Designing a minibinder against a bacterial DUF2271 protein

A tryptophan surrounded by arginines marks the binding site on our target, a bacterial DUF2271 domain-containing protein. The structures here are computed, and every effect comes from comparing modelled interfaces, with nothing measured.

Target: MKHYIAPLLLVAAAAPSFAAELSVSVELPRLQVAEYHKPYVAVWIENDSNKVVSNLAVWYDLDMRNNEGEKWLKDMRQWWRRTGRNLDLPVDGMSGATRGPGTHQMRFSLEQAQLQNLPAGNYRLRVEAAREVGGRELINLPFTWPQTKATTFKQAGNSELGAISFTINP

Starting binder, 86 residues: MTIQELIKKLNDAIDKVADNGGDEIEDILDEIYKKLKKSGAPEKILEHVNEFEEEAEEVEPMSKKERKEKEKVLKKMLKDLEKMLQ

Here is the predicted structure of the unmutated complex.
């Protein structure tokens, strides 16, 4: 198994919250390449036994005729093998179109993120990107559950992904 | 393609792993996985295919010499898969 471990920067932020939620921020860098294609991206959570406990987002060409955009989902190799090929896509609240360079924010209730009844333990938020005529990158952000206060976790990619962060507001 | 035809393609892809890497091996195994799942194969077999795919994924950063050693592991996993399918 390939492990891309970037330094973990843990920054505790005081944020007002009146509703429990998970927010996720994914930066897609503007790449200086001869042929740019918007990446497929998946965001999901695994426990410490590599079992998928939550699917948060998958960005792919969902509007292509006859579901032709699904053919390339396998290029997100770990996501596909561990969960994606067993899903009935598209899934409301999870599936979306590919996105261009920039920072993209997502928000989930704890129920939508499948955290509401999650056992206490160690987990990883995972972000995988795959770009046509381009690279693949996988980022892991370890965290513990439950969280008793708003906590933000951050990592940065080296190639296909930029700054990744998520905040758990219990 | 049938499972038997996919297994022949898989064997050929493993023979070339030192030069070509693991992507084709993974793609063929994904096809095998989907066919086996549709046919109701036991979870033990599906797990073996997942582990096989993981082994093929690990090839990518390896040197050519390391890939030749991995070829032996991949051939063993293919033989194990064939035995499970008997």
């Amino acid at each position: 198994m390939k492990h891309y471990i970037a330094p973990l920067l843990l920054v505790a932020a005081a944020a007002p919250s009146f509703a429990a939620e998970l927010s996720v921020s994914v930066e897609l860098p503007r790449l200086q390449v001869a042929e740019y294609h918007k990446p497929y991206v998946a965001v999901w959570i695994e426990n410490d036994s590599n079992k998928v406990v939550s699917n948060l987002a998958v960005w792919y060409d969902l509007d292509m005729r006859n579901n032709e955009g699904e053919k390339w989902l396998k290029d997100m190799r770990q996501w596909w093998r561990r969960t994606g090929r067993n899903l009935d896509l598209p899934v409301d609240g999870m599936s979306g179109a590919t996105r261009g360079p920039g920072t993209h924010q997502m928000r989930f209730s704890l129920e939508q993120a499948q955290l509401q009844n999650l056992p206490a333990g160690n987990y990883r938020l995972r972000v995988e990107a795959a770009r046509e005529v381009g690279g693949r990158e996988l980022i892991n952000l370890p965290f513990t559950w439950p969280q008793t206060k708003a906590t933000t976790f951050k990592q940065a990619g080296n190639s296909e992904l930029g700054a990744i962060s998520f905040t758990i507001n219990p | 393609m049938t499972i038997q035809e996919l297994i022949k393609k898989l064997n050929d892809a493993i023979d070339k792993v030192a030069d070509n890497g693991g992507d084709e091996i993974e793609d063929i195994l994904d096809e095998i996985y989907k066919k086996l799942k549709k046919s109701g194969a036991p979870e033990k077999i599906l797990e073996h295919v997942n582990e096989f795919e993981e082994e093929a994924e690990e090839v990518e950063p390896m040197s050519k010499k390391e890939r030749k050693e991995k070829e032996k592991v991949l051939k063993k996993m293919l033989k194990d898969l064939e035995k499970m399918l008997q």

That tryptophan is Trp80. It shares a helical stretch of the target with Lys74, Asp75, Arg77, Gln78, Arg81, Arg82, Arg85 and Asn86, while Arg136 lies on a strand. The binder faces them with its second and third helices. All mutations are in the binder, and each mutant is made from, and compared with, the best design so far.

1. Q: What does E53N do in the third helix? A: The mutant is predicted to bind far worse. Glu53 lies against the target's Arg81 and forms a salt bridge with Arg85. With the shorter, neutral asparagine, the binder finds no reliable placement, suggesting that this charge pair helps anchor it.

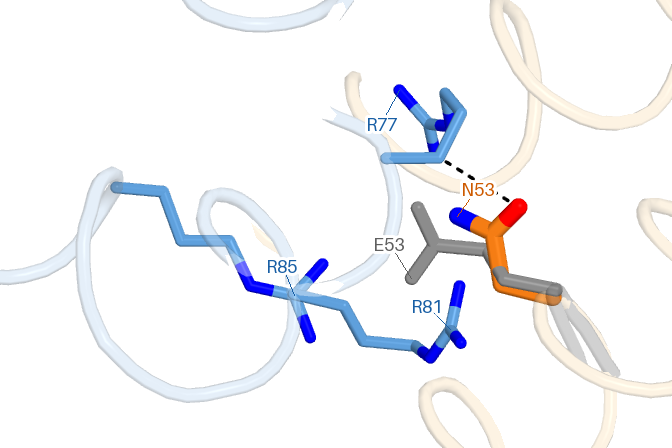
E53N (old side chain gray, new orange) with target Arg77, Arg81 and Arg85 (blue). Each close-up shows one of several predicted models, with close polar atoms joined by dashes; some don't hold up in repeat predictions, and the text doesn't count them.

2. Q: What about D23Y, in the second helix? A: It ranks better and becomes the best design so far. Asp23 makes a salt bridge to the target's Arg136; tyrosine hydrogen-bonds there and also rests on Arg77, plausibly because rings suit arginine's flat end. New salt bridges also join binder Glu26 to Arg77 and Arg81, and binder Glu57 to Arg136.

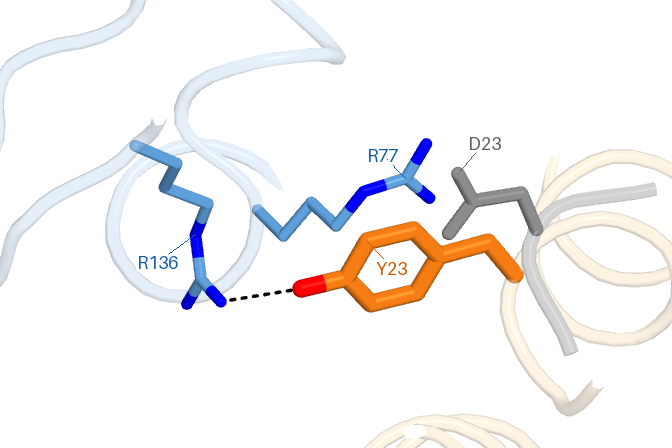
D23Y with target Arg77 and Arg136.

3. Q: How do Y23D and E53S fare together? A: The predicted effect is strongly negative. Asp23 exchanges the ring's contacts for salt bridges with target Arg77 and Arg136, while Ser53 loses Arg85 and only grazes Arg81. Both mutations may contribute.

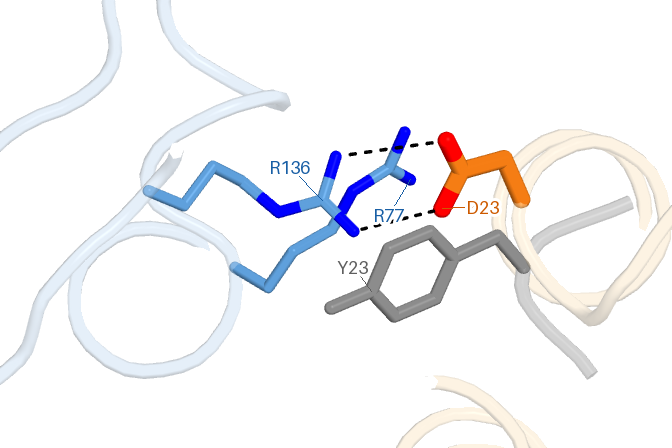
Y23D with target Arg77 and Arg136.

4. Q: And Y23F with E57G, one in each helix? A: This pair ranks far worse. Phe23 lies against target Arg77 and Arg136 but cannot make tyrosine's hydrogen bond. Gly57 gives up glutamate's contact with Gln78 and its bridges to Arg81 and Arg136. Glycine also tends to weaken helices, though we cannot divide the blame.

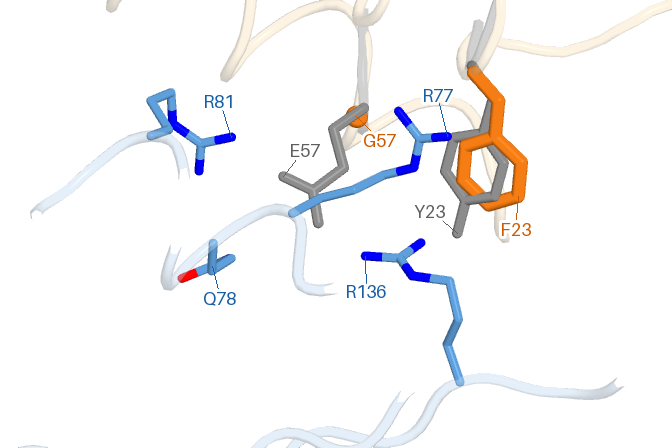
Y23F and E57G with target Arg77, Gln78, Arg81 and Arg136.

5. Q: What follows from E26K, in the second helix? A: It is predicted to impair binding severely. Glu26 pairs with target Arg77 and Arg81, whereas lysine leaves the complex without a dependable model. Repulsion between positive charges is the likely reason.

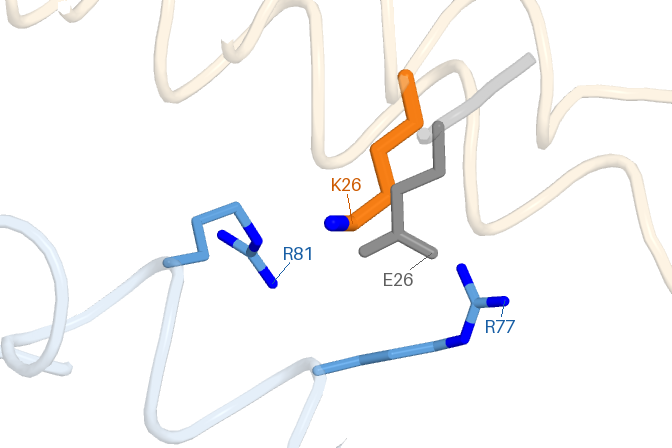
E26K with target Arg77 and Arg81.

6. Q: Suppose we combine D27E and E57Q? A: The mutant ranks far worse. In the second helix, Glu27 keeps aspartate's bridge to target Lys74 but loses Arg77. Gln57 touches Arg77 and hydrogen-bonds to Gln78 and Arg81, but forfeits its salt bridges. These neutral contacts apparently cannot replace the lost charge pairs.

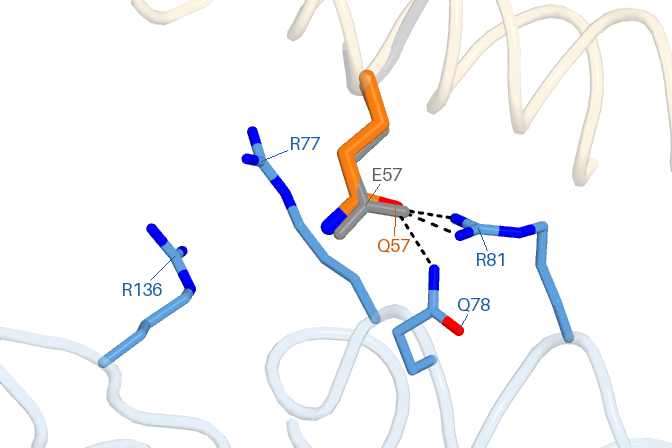
E57Q with target Arg77, Gln78, Arg81 and Arg136.

7. Q: What happens with Y23W and E26Q? A: The pair is predicted to bind worse. Both residues still lean on target Arg77, but Trp23 lacks the hydrogen bond to Arg136, and Gln26 cannot form salt bridges with Arg77 and Arg81. Either loss could matter.

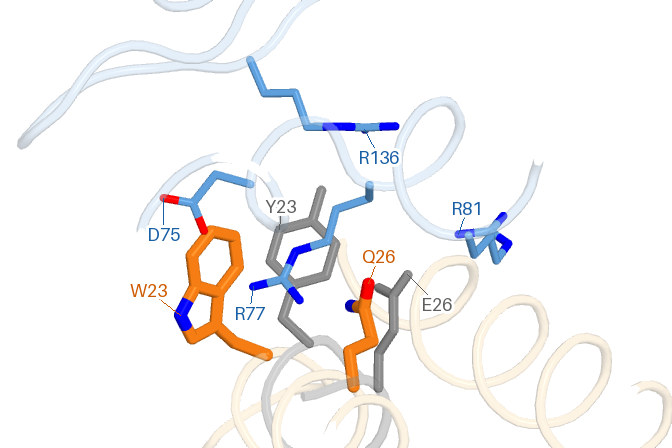
Y23W and E26Q with target Asp75, Arg77, Arg81 and Arg136.

8. Q: What does E57N do alone? A: Its predicted effect is negative. Asparagine merely brushes target Arg77 and Arg81, losing glutamate's contact with Gln78 and its bridges to Arg81 and Arg136. Lost charge or shorter reach could explain this.

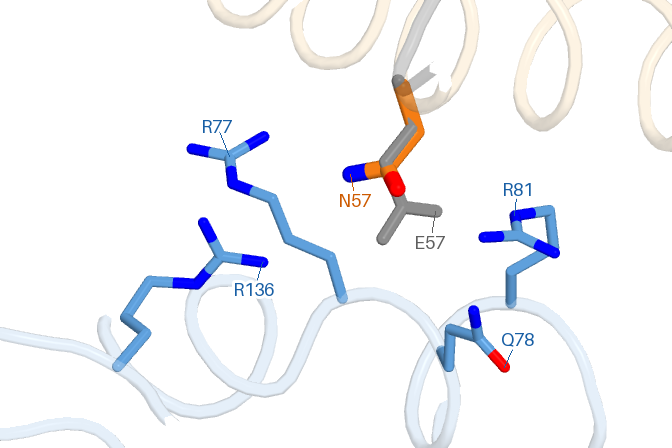
E57N with target Arg77, Gln78, Arg81 and Arg136.

9. Q: Where does E54R, in the third helix, leave us? A: It ranks far worse. Glu54 rests on target Arg81 and pairs with Arg82. Arginine instead touches the target's own Asn50 and brings a positive charge near Arg82, probably causing repulsion. Contacts shift along the second helix too.

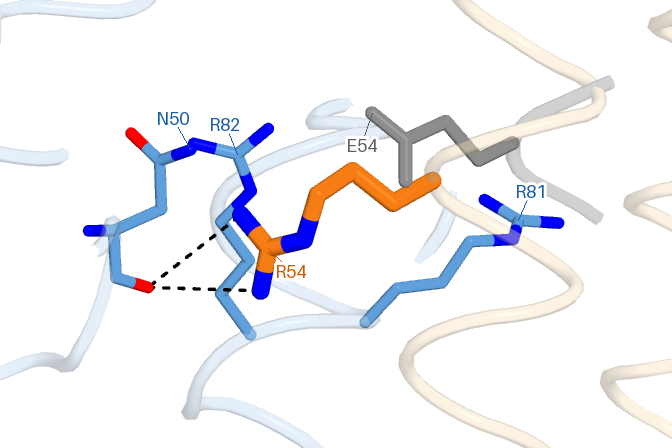
E54R with target Asn50, Arg81 and Arg82.

10. Q: What about N50V, in the same helix? A: Predicted binding is about unchanged, so we keep the binder's Asn50. It lies against target Arg81, while valine hardly reaches Arg81 or Arg85. That contact seems to contribute little here.

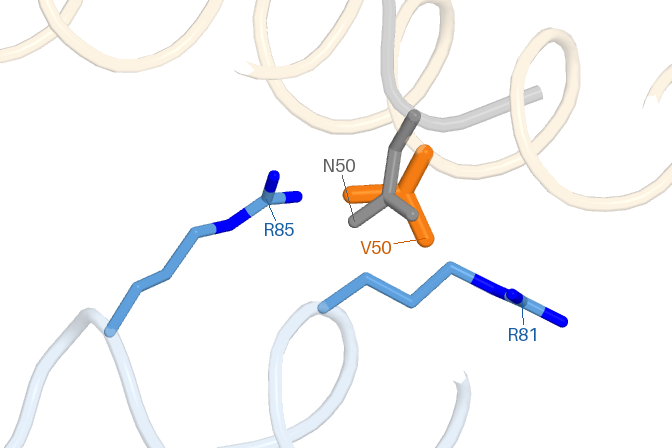
N50V with target Arg81 and Arg85.

11. Q: How does E26Y fare? A: The mutant is predicted to bind far worse. Tyrosine stays against target Arg77 and hydrogen-bonds to its backbone, but glutamate's salt bridges vanish, as does the one from binder Asp27 to Arg77. Alongside the lysine and glutamine mutants, this suggests that position 26 needs negative charge.

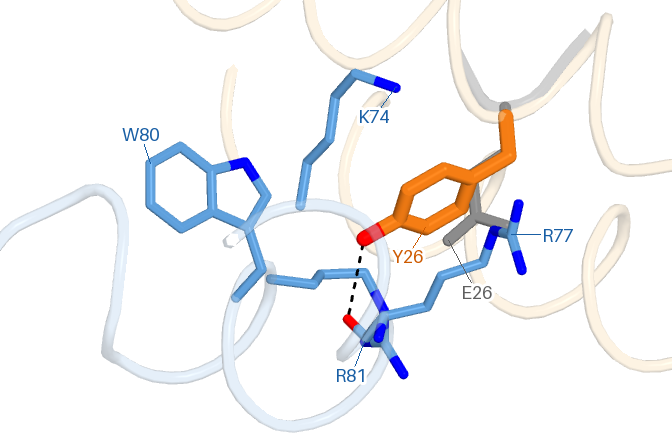
E26Y with target Lys74, Arg77, Trp80 and Arg81.

12. Q: What is the effect of E53D? A: It is predicted to impair binding greatly. Like glutamate, aspartate contacts target Arg81 and pairs with Arg85, so the local contacts do not explain the drop. Binder Tyr23 loses its hydrogen bond to Arg136, perhaps because the shorter acid shifts the whole binder.

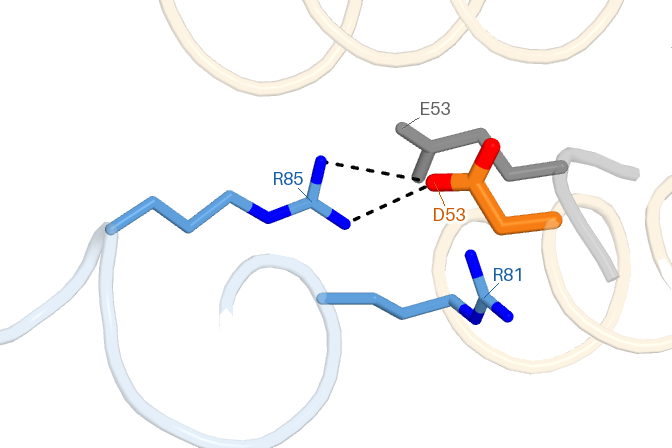
E53D with target Arg81 and Arg85.

13. Q: And Y33H with K37R, further along the second helix? A: Together they rank worse. His33 keeps tyrosine's contact with target Arg85 and adds a hydrogen bond, while Arg37 bonds to Asn86 as lysine does. The cost may lie elsewhere, since binder Asp27 loses Lys74 and binder Glu54 leaves Arg81.

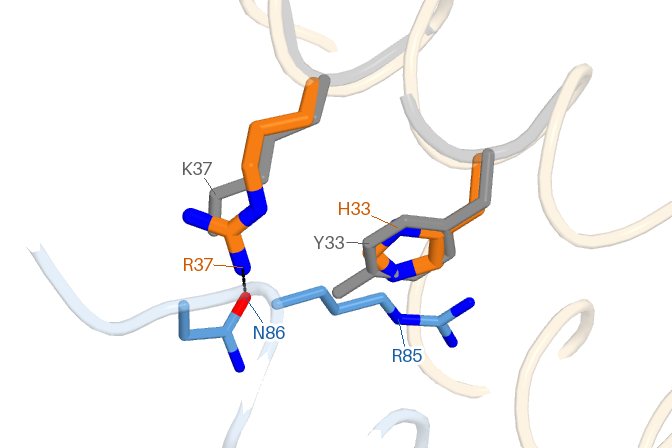
Y33H and K37R with target Arg85 and Asn86.

14. Q: What do I25V and E57D do together? A: They are predicted to improve binding, and both are carried forward. Neither residue at second-helix position 25 steadily touches the target. Asp57 loses the contact with target Gln78 but keeps the bridges to Arg81 and Arg136. Compared with asparagine, this suggests that charge matters more than length, although the gain itself is unexplained and could come from either mutation.

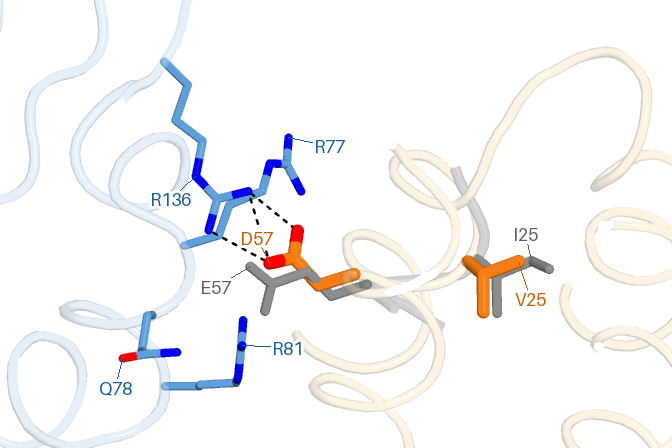
E57D and I25V with target Arg77, Gln78, Arg81 and Arg136.

15. Q: Suppose we pair K37D with N50A? A: The predicted effect is strongly negative. Binder Lys37 and Asn50 now hydrogen-bond to target Asn86 and Arg85, respectively, and their shorter replacements scarcely make contact. Binder Tyr33 also loses a bond to Asn86. Valine's tolerance at 50 casts suspicion on K37D, but neither mutation is tested alone.

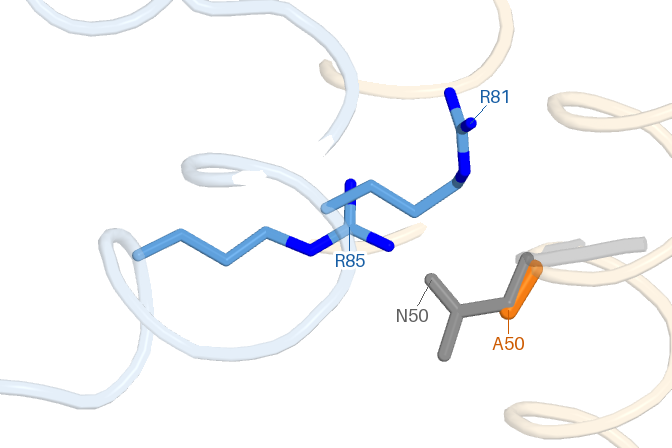
N50A with target Arg81 and Arg85.

16. Q: What does E54F do? A: It is predicted to bind better and becomes the best design so far. Glutamate's bridges to target Arg81 and Arg82 give way to a ring nestled against Gln78, Arg81 and Arg82. Broad contact with these long side chains seems to outweigh the lost charge. Binder Glu26 also trades its bridge to Arg81 for a backbone hydrogen bond.

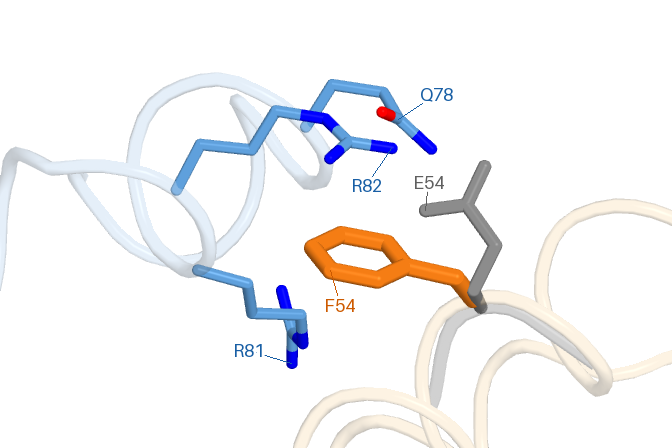
E54F with target Gln78, Arg81 and Arg82.

17. Q: What follows from F54K? A: It ranks far worse. Of the ring's partners, lysine retains only target Arg81, and binder Glu26 loses its hold on Arg77. As with arginine here, positive charge probably suits the surroundings poorly.

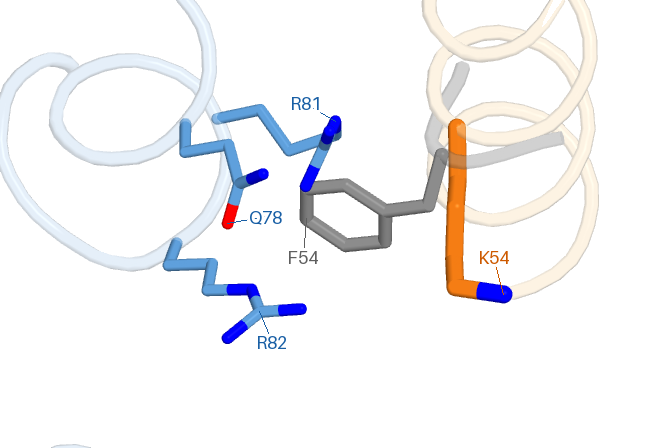
F54K with target Gln78, Arg81 and Arg82.

The best design overall is mutant 16, carrying D23Y, I25V, E54F and E57D. It ranks far better than the start, and its interface is predicted with confidence.

Final binder: MTIQELIKKLNDAIDKVADNGGYEVEDILDEIYKKLKKSGAPEKILEHVNEFEFEADEVEPMSKKERKEKEKVLKKMLKDLEKMLQ

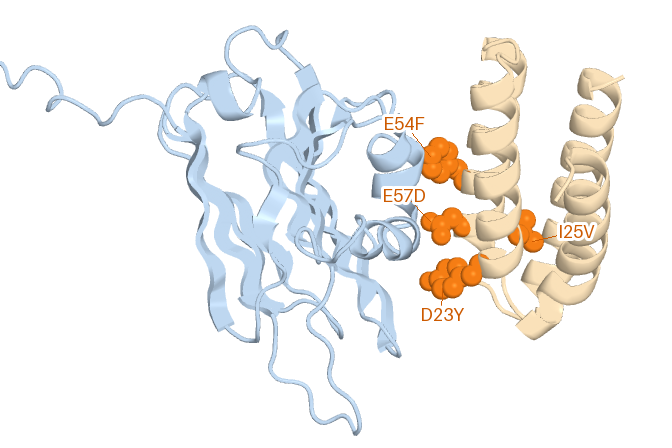
The final complex, with the target pale blue, the binder pale orange and side chains that differ from the start as orange spheres.

So what does this target want? The predictions favor acids facing its positive residues, with aromatic rings at selected positions. Binder Glu26 pairs with Arg77, Asp27 with Lys74, Arg77 and Arg81, and Glu53 with Arg81 and Arg85. Asp57 pairs with Arg136. Asp30, never mutated, hydrogen-bonds to Trp80 and pairs with Arg85. The favored rings are Tyr23 against Arg77 and Phe54 against Gln78, Arg81 and Arg82. Tyr33 and Lys37 hold the edge at Arg85 and Asn86, while position 50 tolerates valine.

The predictions argue against positive charge at binder positions 26 and 54, neutral replacements at 26, 53 and 57, and even a shorter acid at 53.